The site on this cupin domain-containing protein from Pseudomonadota posed a mixed chemical problem. Built largely from loops, it set a tryptophan and other nonpolar side chains among acidic and basic ones, so a binder had to cover greasy surface while accommodating charges of both signs. Every structure here, and every gain, loss or tie, was computed rather than measured.

Target sequence: MSDPNIGQERPSSDFAVSSRKIVAEGKDVQVKEFLLGPGEEVPWHHHTEVFDVFYCLEGRLHVQCAEVWSGEARATVELGVGQSLKLEPGTAHRPFNPSARERCRFLLVQGIGEYDWIRYEPRTRSD

Starting design, a helical minibinder of 87 residues: GKKKYSKYSKKTKAAWANFFKAMKELKKRYRKVKKSGLSPEEKKKELKRLRRMLNVAEKYFADKFKNKKDKATFARVIKSARKLLNQ

Predicted starting complex, target first:
Amino acid sequence: MSDPNIGQERPSSDFAVSSRKIVAEGKDVQVKEFLLGPGEEVPWHHHTEVFDVFYCLEGRLHVQCAEVWSGEARATVELGVGQSLKLEPGTAHRPFNPSARERCRFLLVQGIGEYDWIRYEPRTRSD
Amino acid sequence: GKKKYSKYSKKTKAAWANFFKAMKELKKRYRKVKKSGLSPEEKKKELKRLRRMLNVAEKYFADKFKNKKDKATFARVIKSARKLLNQ
């Protein structure tokens, strides 16, 4: 079977979070605000052109990361209020709310270029 | 001695393995798109996505090969892959 991490684009609406809304939008850049309830996540994915900037506004946001082309996992990045993380194409990621009790709110600045959303499956030893 | 060269060669070997795996997968996906029952519009979209994937791979691997010979080989393989994906 072909490597699914190079595979088909998947709609970004294919997952549930407490809320997401567009705060500002330019020609090929968008700012969205996400609210993640306890334990909620944006599933593992990557982009082929747009970058992501996560900027934590409330609570804590953890971002798991992996290199798409090698499968190498990176240390989870932990963002508190006022902290941010920029990810370029080629780094798959899973932003999630680590709290069992508190909500997490963050901005996502996303652009420049063609938008896509490609599901990423973390590597296992069996492969 | 060879110890110093061996250290760089092991990292370089891993980079080459990952690079050729990536190129092989992109070419496999290209053939699958070409053979698919997708509409002409959908095929065009999928091919553009594969070309973007190639751009990402080129950027990721560009700094993995340090000597002149390896850089030349890398460039030739990228050029070949891009030629295929543009057909």

The first step combined L26R, R49H, R52N and Y60H. On the binder's first helix, Leu26 touched target Trp69. On its second, Arg49 hydrogen-bonded to the target backbone at Ile6 and Gly7, Arg52 bonded to target Thr48 and Asp116, and Tyr60 lay against target Glu67 and Trp69. The variant scored far below the start. It could not be placed reliably, so no single mutation could be blamed.

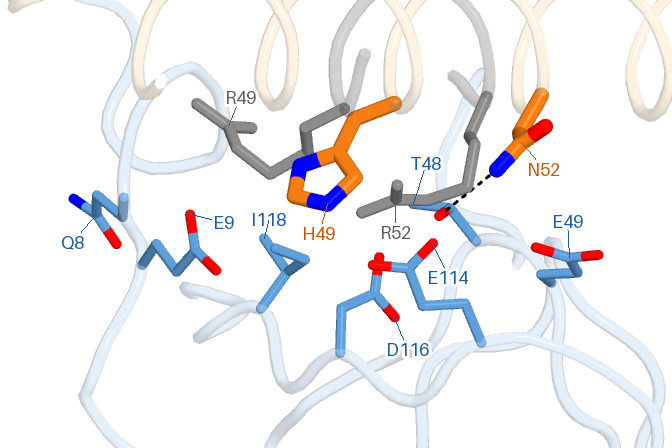
R49H and R52N near target Gln8, Thr48 and Asp116, with old side chains gray, new ones orange and target residues blue. Each close-up shows one of several predicted models, with close polar atoms joined by dashes; the discussion ignores those that don't recur across predictions.

Step two, again from the start, made A22V, R49W, R52T and A57E, replacing the same arginines and two alanines that touched target Trp69. Predicted affinity fell sharply. No dependable pose emerged, though larger residues may have crowded the tryptophan.

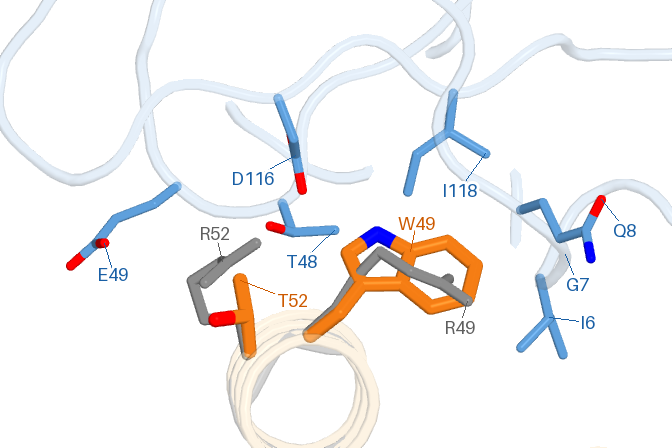
R49W and R52T, overlaid on the earlier pose, near target Ile6, Thr48 and Asp116.

Next came R29Y, K32R, R52Y and Y60S. Besides the contacts of binder Arg52 and Tyr60, these involved Arg29's bond to the backbone of target Asp3; binder Lys32 had no steady partner. The set was computed to be unfavorable. The binder sat differently, with Tyr29 reaching target Ser70 and Arg123, Arg32 pairing with target Glu72, and Tyr52 meeting target Glu121. These contacts apparently did not repay the loss of the original arrangement.

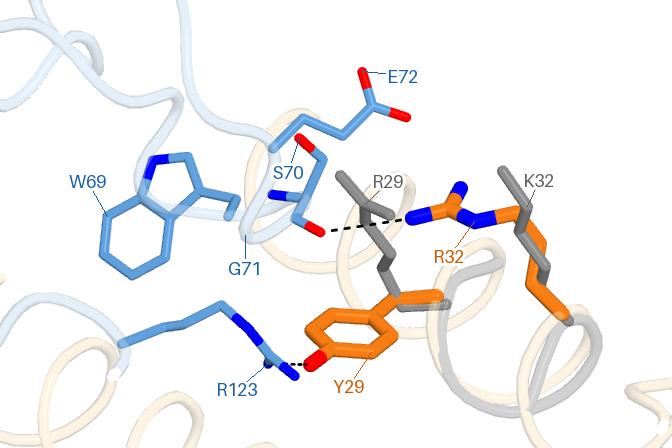
R29Y and K32R near target Ser70, Glu72 and Arg123, with the old binder overlaid on the new pose.

Step four joined Y60F to three charge reversals, E25K, R49E and R52E. Binder Glu25 had rested on target Ser2, Asp3 and Ile6, bonding to the Asp3 backbone. The design underperformed badly in silico and had no trustworthy pose. Repulsion between Glu52 and the target's Glu49, Glu114 and Asp116 was one plausible contributor.

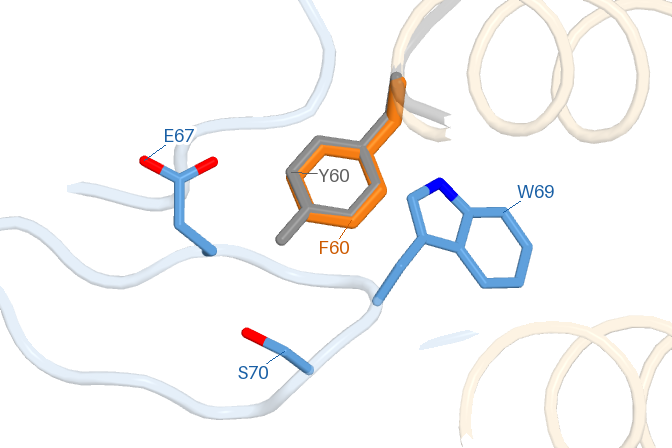
Y60F, overlaid on the earlier pose, beside target Glu67, Trp69 and Ser70.

The single mutation M53Y changed a second-helix methionine nestled among target Ile6, Thr48 and Trp69. Predicted affinity dropped steeply. Tyrosine kept those neighbors, reached target His46 and Ile118 and formed a backbone hydrogen bond with Trp69, but binder Arg49 lost its bond to target Ile6. Despite the added contacts, a rigid ring with a polar tip probably fitted this space poorly.

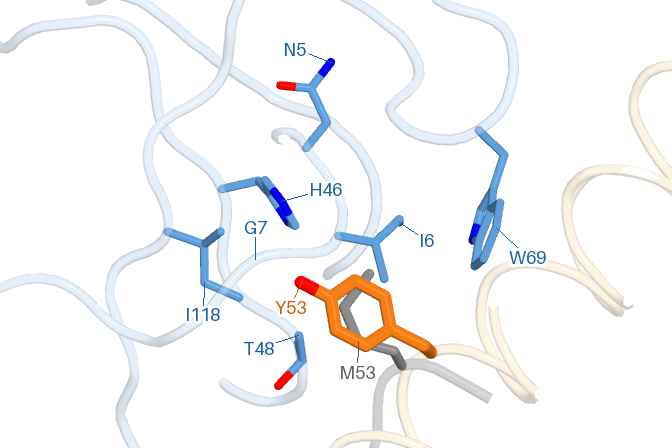
M53Y among target Ile6, His46, Thr48, Trp69 and Ile118.

One helical turn along, A57V enlarged an alanine lying against target Trp69. It scored below the start. Valine still touched the tryptophan, but binder Glu25 and Arg49 lost bonds to the target backbone, suggesting that the added bulk nudged the helices out of position.

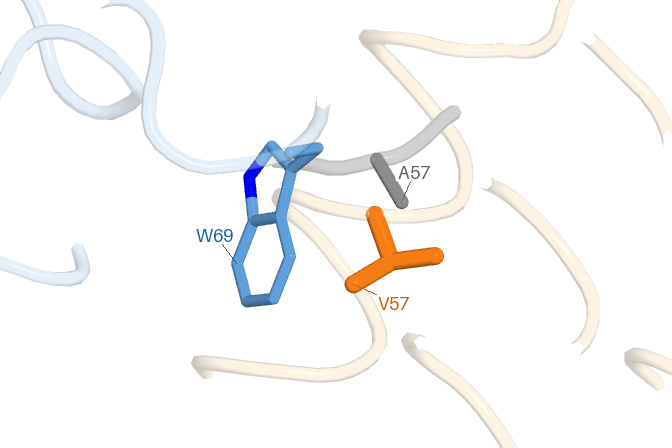
A57V beside target Trp69.

Step seven, N18D, altered a first-helix asparagine that touched target Ser70. Predicted affinity rose. Aspartate kept that contact and added a salt bridge to target Arg125, the likely source of the gain, since it supplied a complementary charge with almost no change in shape. This design became the running best.

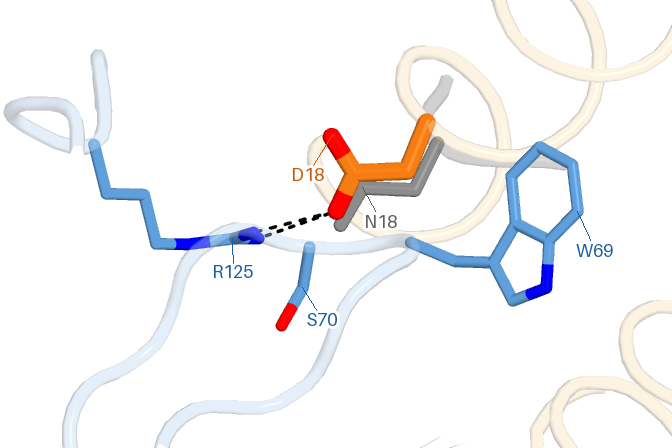
N18D near target Trp69, Ser70 and Arg125.

With N18D in place, K28L replaced a first-helix lysine that only grazed target Met1 and Ser2. The result was about level with the running best. Leucine found no lasting partner, so the position seemed peripheral, and the mutation was not kept.

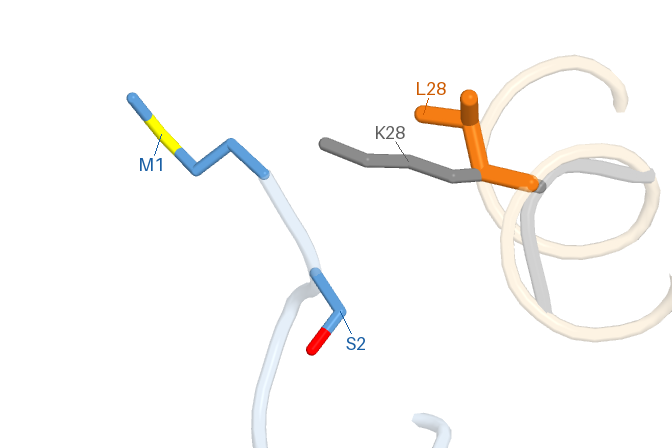
K28L near target Met1 and Ser2.

Step nine made A22L, E25L, L26A and R49Y. Binder Ala22 and Leu26 had touched target Trp69, while Glu25 and Arg49 bonded to the target's N-terminal backbone. The combination was computed to be strongly unfavorable. Its placement was too uncertain for contacts to explain the loss.

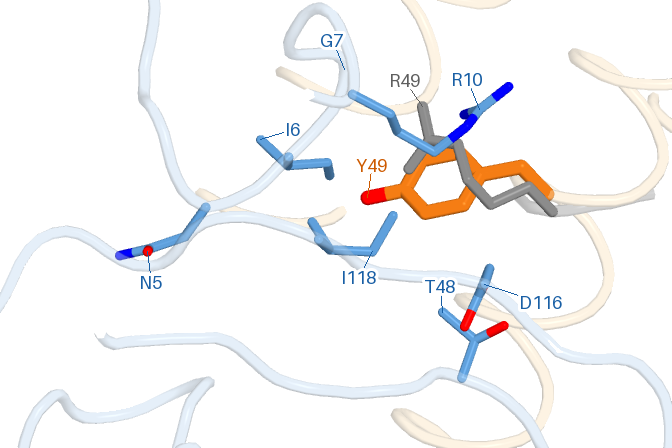
R49Y near target Ile6, Gly7 and Asp116.

Then came K28G, R49Q, M53L and R76K. Binder Arg49 had bonded to target Ile6, and Met53 lay among target Ile6, Thr48 and Trp69; Lys28 was marginal, and Arg76, on the third helix, had no steady contact. This variant outperformed the running best in silico. Gln49 hydrogen-bonded to target Asp116 and Leu53 kept methionine's neighbors, although binder Leu26 left target Trp69. Gly28 and Lys76 held no contacts. The new bond or leucine's less flexible nonpolar chain may have helped, but neither was tested alone. All four mutations were carried forward.

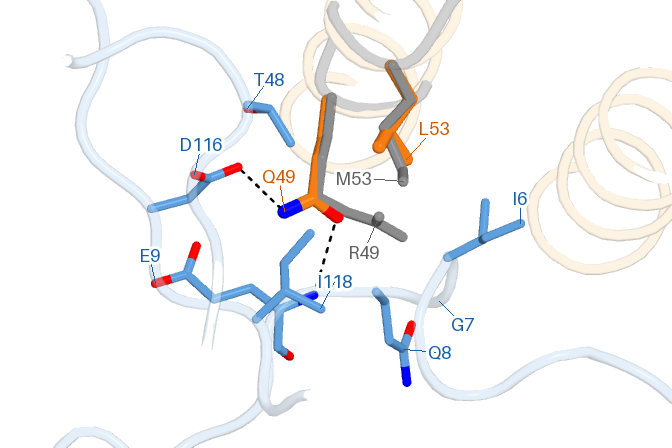
M53L and R49Q near target Ile6, Thr48 and Asp116.

Step eleven, R52K, exchanged the arginine that hydrogen-bonded to target Thr48 and formed a salt bridge with Asp116. Predicted affinity fell. Lysine lost both interactions and paired with target Glu114, as did binder Lys48. Positive charge alone seemed insufficient, perhaps because arginine's broad guanidinium group could engage both original partners at once.

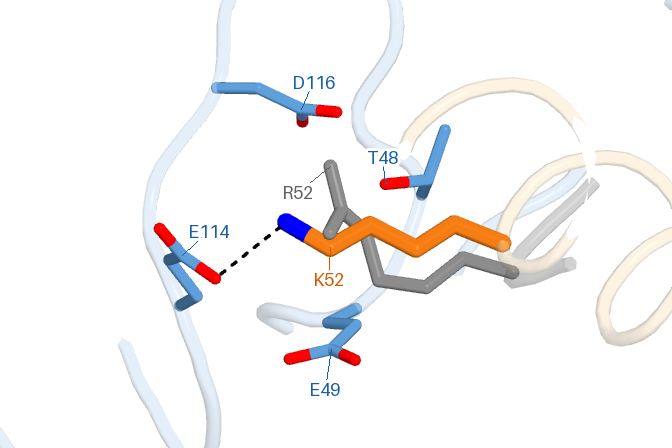
R52K among target Thr48, Glu49, Glu114 and Asp116.

Step twelve combined A14Y, R29Y, Q49D and A57T. Binder Ala14 had brushed target Arg125, and Arg29 by then only skimmed target Ile6 to Gln8; Gln49 bonded to target Asp116, and Ala57 touched target Trp69. The design scored far below the running best. The binder shifted, bringing Tyr29 onto target Ile118 and taking Ala22 off target Trp69. Asp49 sat near the like charge of target Asp116, a likely penalty alongside the extra bulk of binder Thr57.

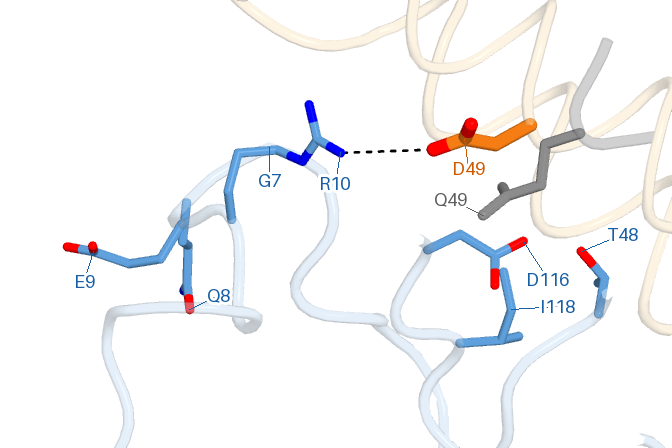
Q49D near target Gln8, Thr48 and Asp116.

E25R, R52S, K59N and F61M followed. They replaced the hydrogen-bonding Glu25 and Arg52, the unengaged Lys59, and Phe61, which leaned on target Trp69. Predicted affinity plunged, and no pose was convincing. Losing polar links on both helices along with an aromatic contact may have been responsible.

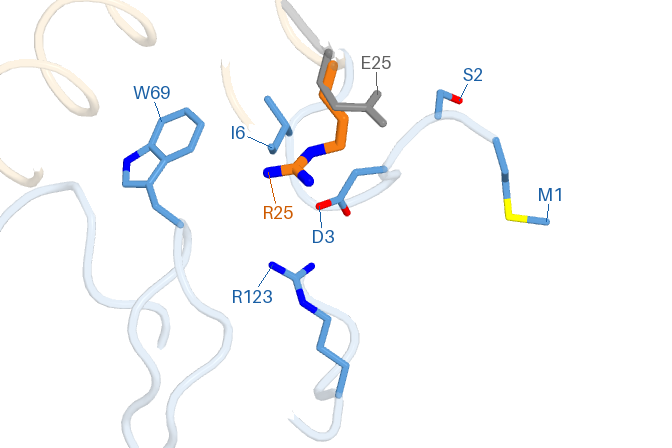
E25R, overlaid on the earlier pose, near target Ser2, Asp3 and Ile6.

Step fourteen revisited two of those positions with E25H and R52S, adding E46R and V56W. Binder Glu46 had scarcely reached target Gln8, whereas Val56 sat against target Thr48, Trp69 and Pro89. The set was computed to be highly unfavorable. Without a reliable pose, crowding by the new tryptophan remained only a guess.

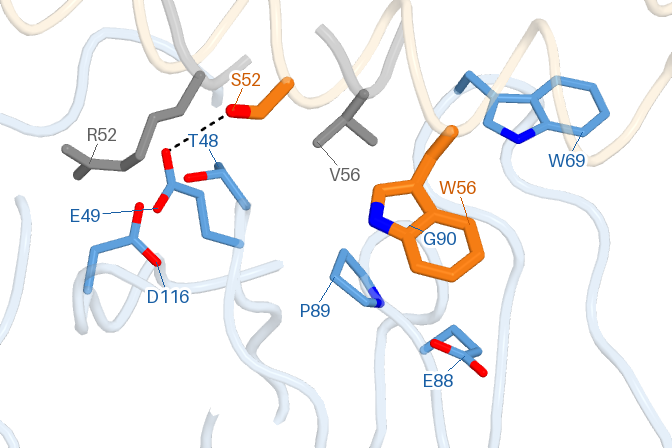
R52S and V56W near target Thr48, Trp69, Pro89 and Asp116.

A17K put a charge on a first-helix position with no steady target contact. Predicted affinity was essentially unchanged. The lysine also went unpartnered, presumably facing solvent, and was not retained.

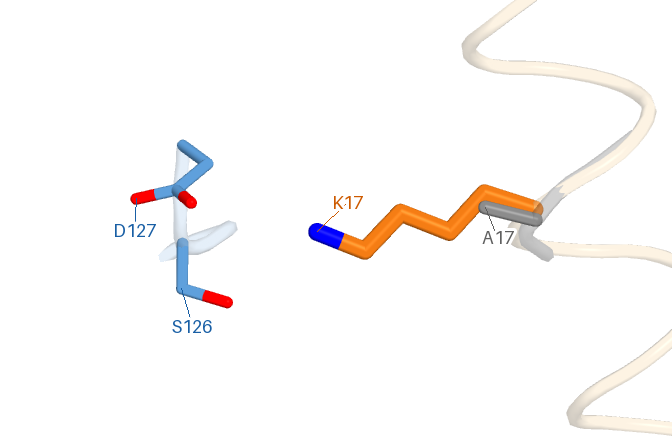
A17K with target Ser126 and Asp127.

Step sixteen made K21R, R29P, L53F and A57T. Binder Lys21 had been near target Arg123 and Arg29 at the interface's edge, while Leu53 and Ala57 both met target Trp69. The variant underperformed by a wide margin in silico. In a shifted pose, Phe53 traded target Ile6 and Thr48 for His46 and Ile118, and the binder lost its Asp18 salt bridge and Gln49 hydrogen bond. Central crowding and a helix-disrupting proline were both possible causes.

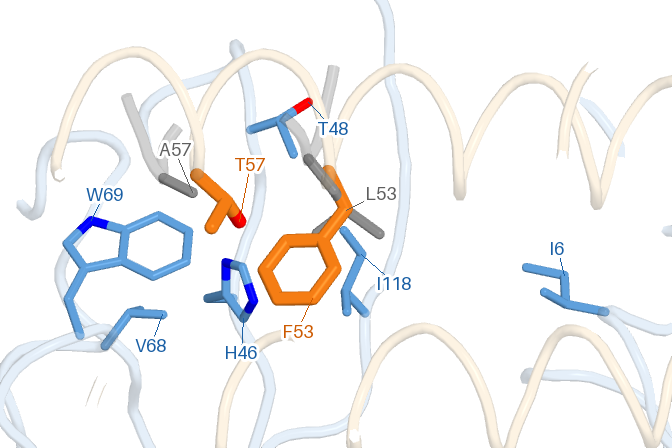
L53F and A57T near target His46, Trp69 and Ile118.

K21R was then made alone, changing the lysine beside target Arg123. It scored about the same as the running best and was not adopted. Arginine left the like charges close together, so any repulsion probably persisted.

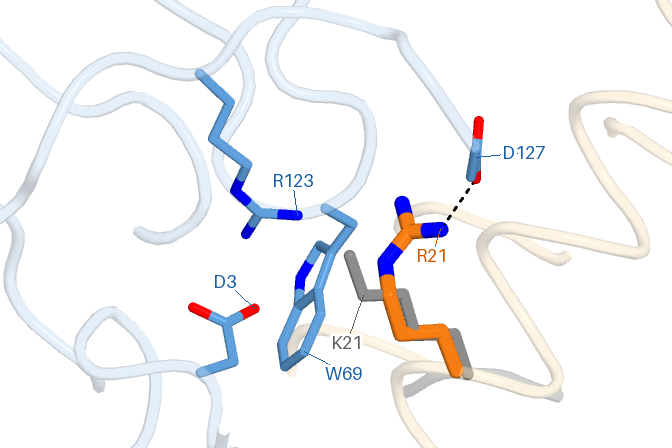
K21R near target Asp3, Trp69 and Arg123.

The best design overall carried N18D, K28G, R49Q, M53L and R76K. It scored far above the start, with a confidently predicted interface.

Final sequence: GKKKYSKYSKKTKAAWADFFKAMKELKGRYRKVKKSGLSPEEKKKELKQLRRLLNVAEKYFADKFKNKKDKATFAKVIKSARKLLNQ

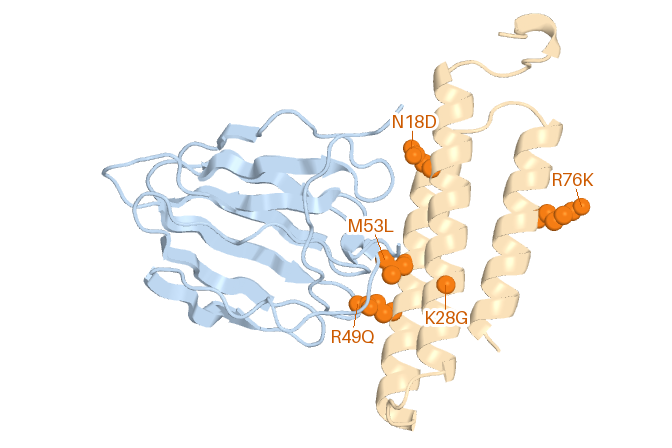
The final complex, with the target pale blue, the binder pale orange and side chains that differ from the start as orange spheres.

The predictions favored a close-fitting, largely nonpolar surface around target Trp69, formed by binder Ala22, Leu53, Val56, Ala57, Tyr60 and Phe61. Position 53 did best with a nonaromatic hydrophobic chain, and position 57 with alanine. Around that center they favored specific polar partners: Asp18 for target Arg125, Arg52 for target Thr48 and Asp116 and, on less direct evidence, Gln49 for target Asp116 and Glu25 for the backbone of target Asp3. The changes tried alone at binder positions 17, 21 and 28 mattered little. The predictions argued against rings at 53, added bulk at 57, replacing Arg52 and, judging only from combined mutations, acidic side chains facing target Asp116.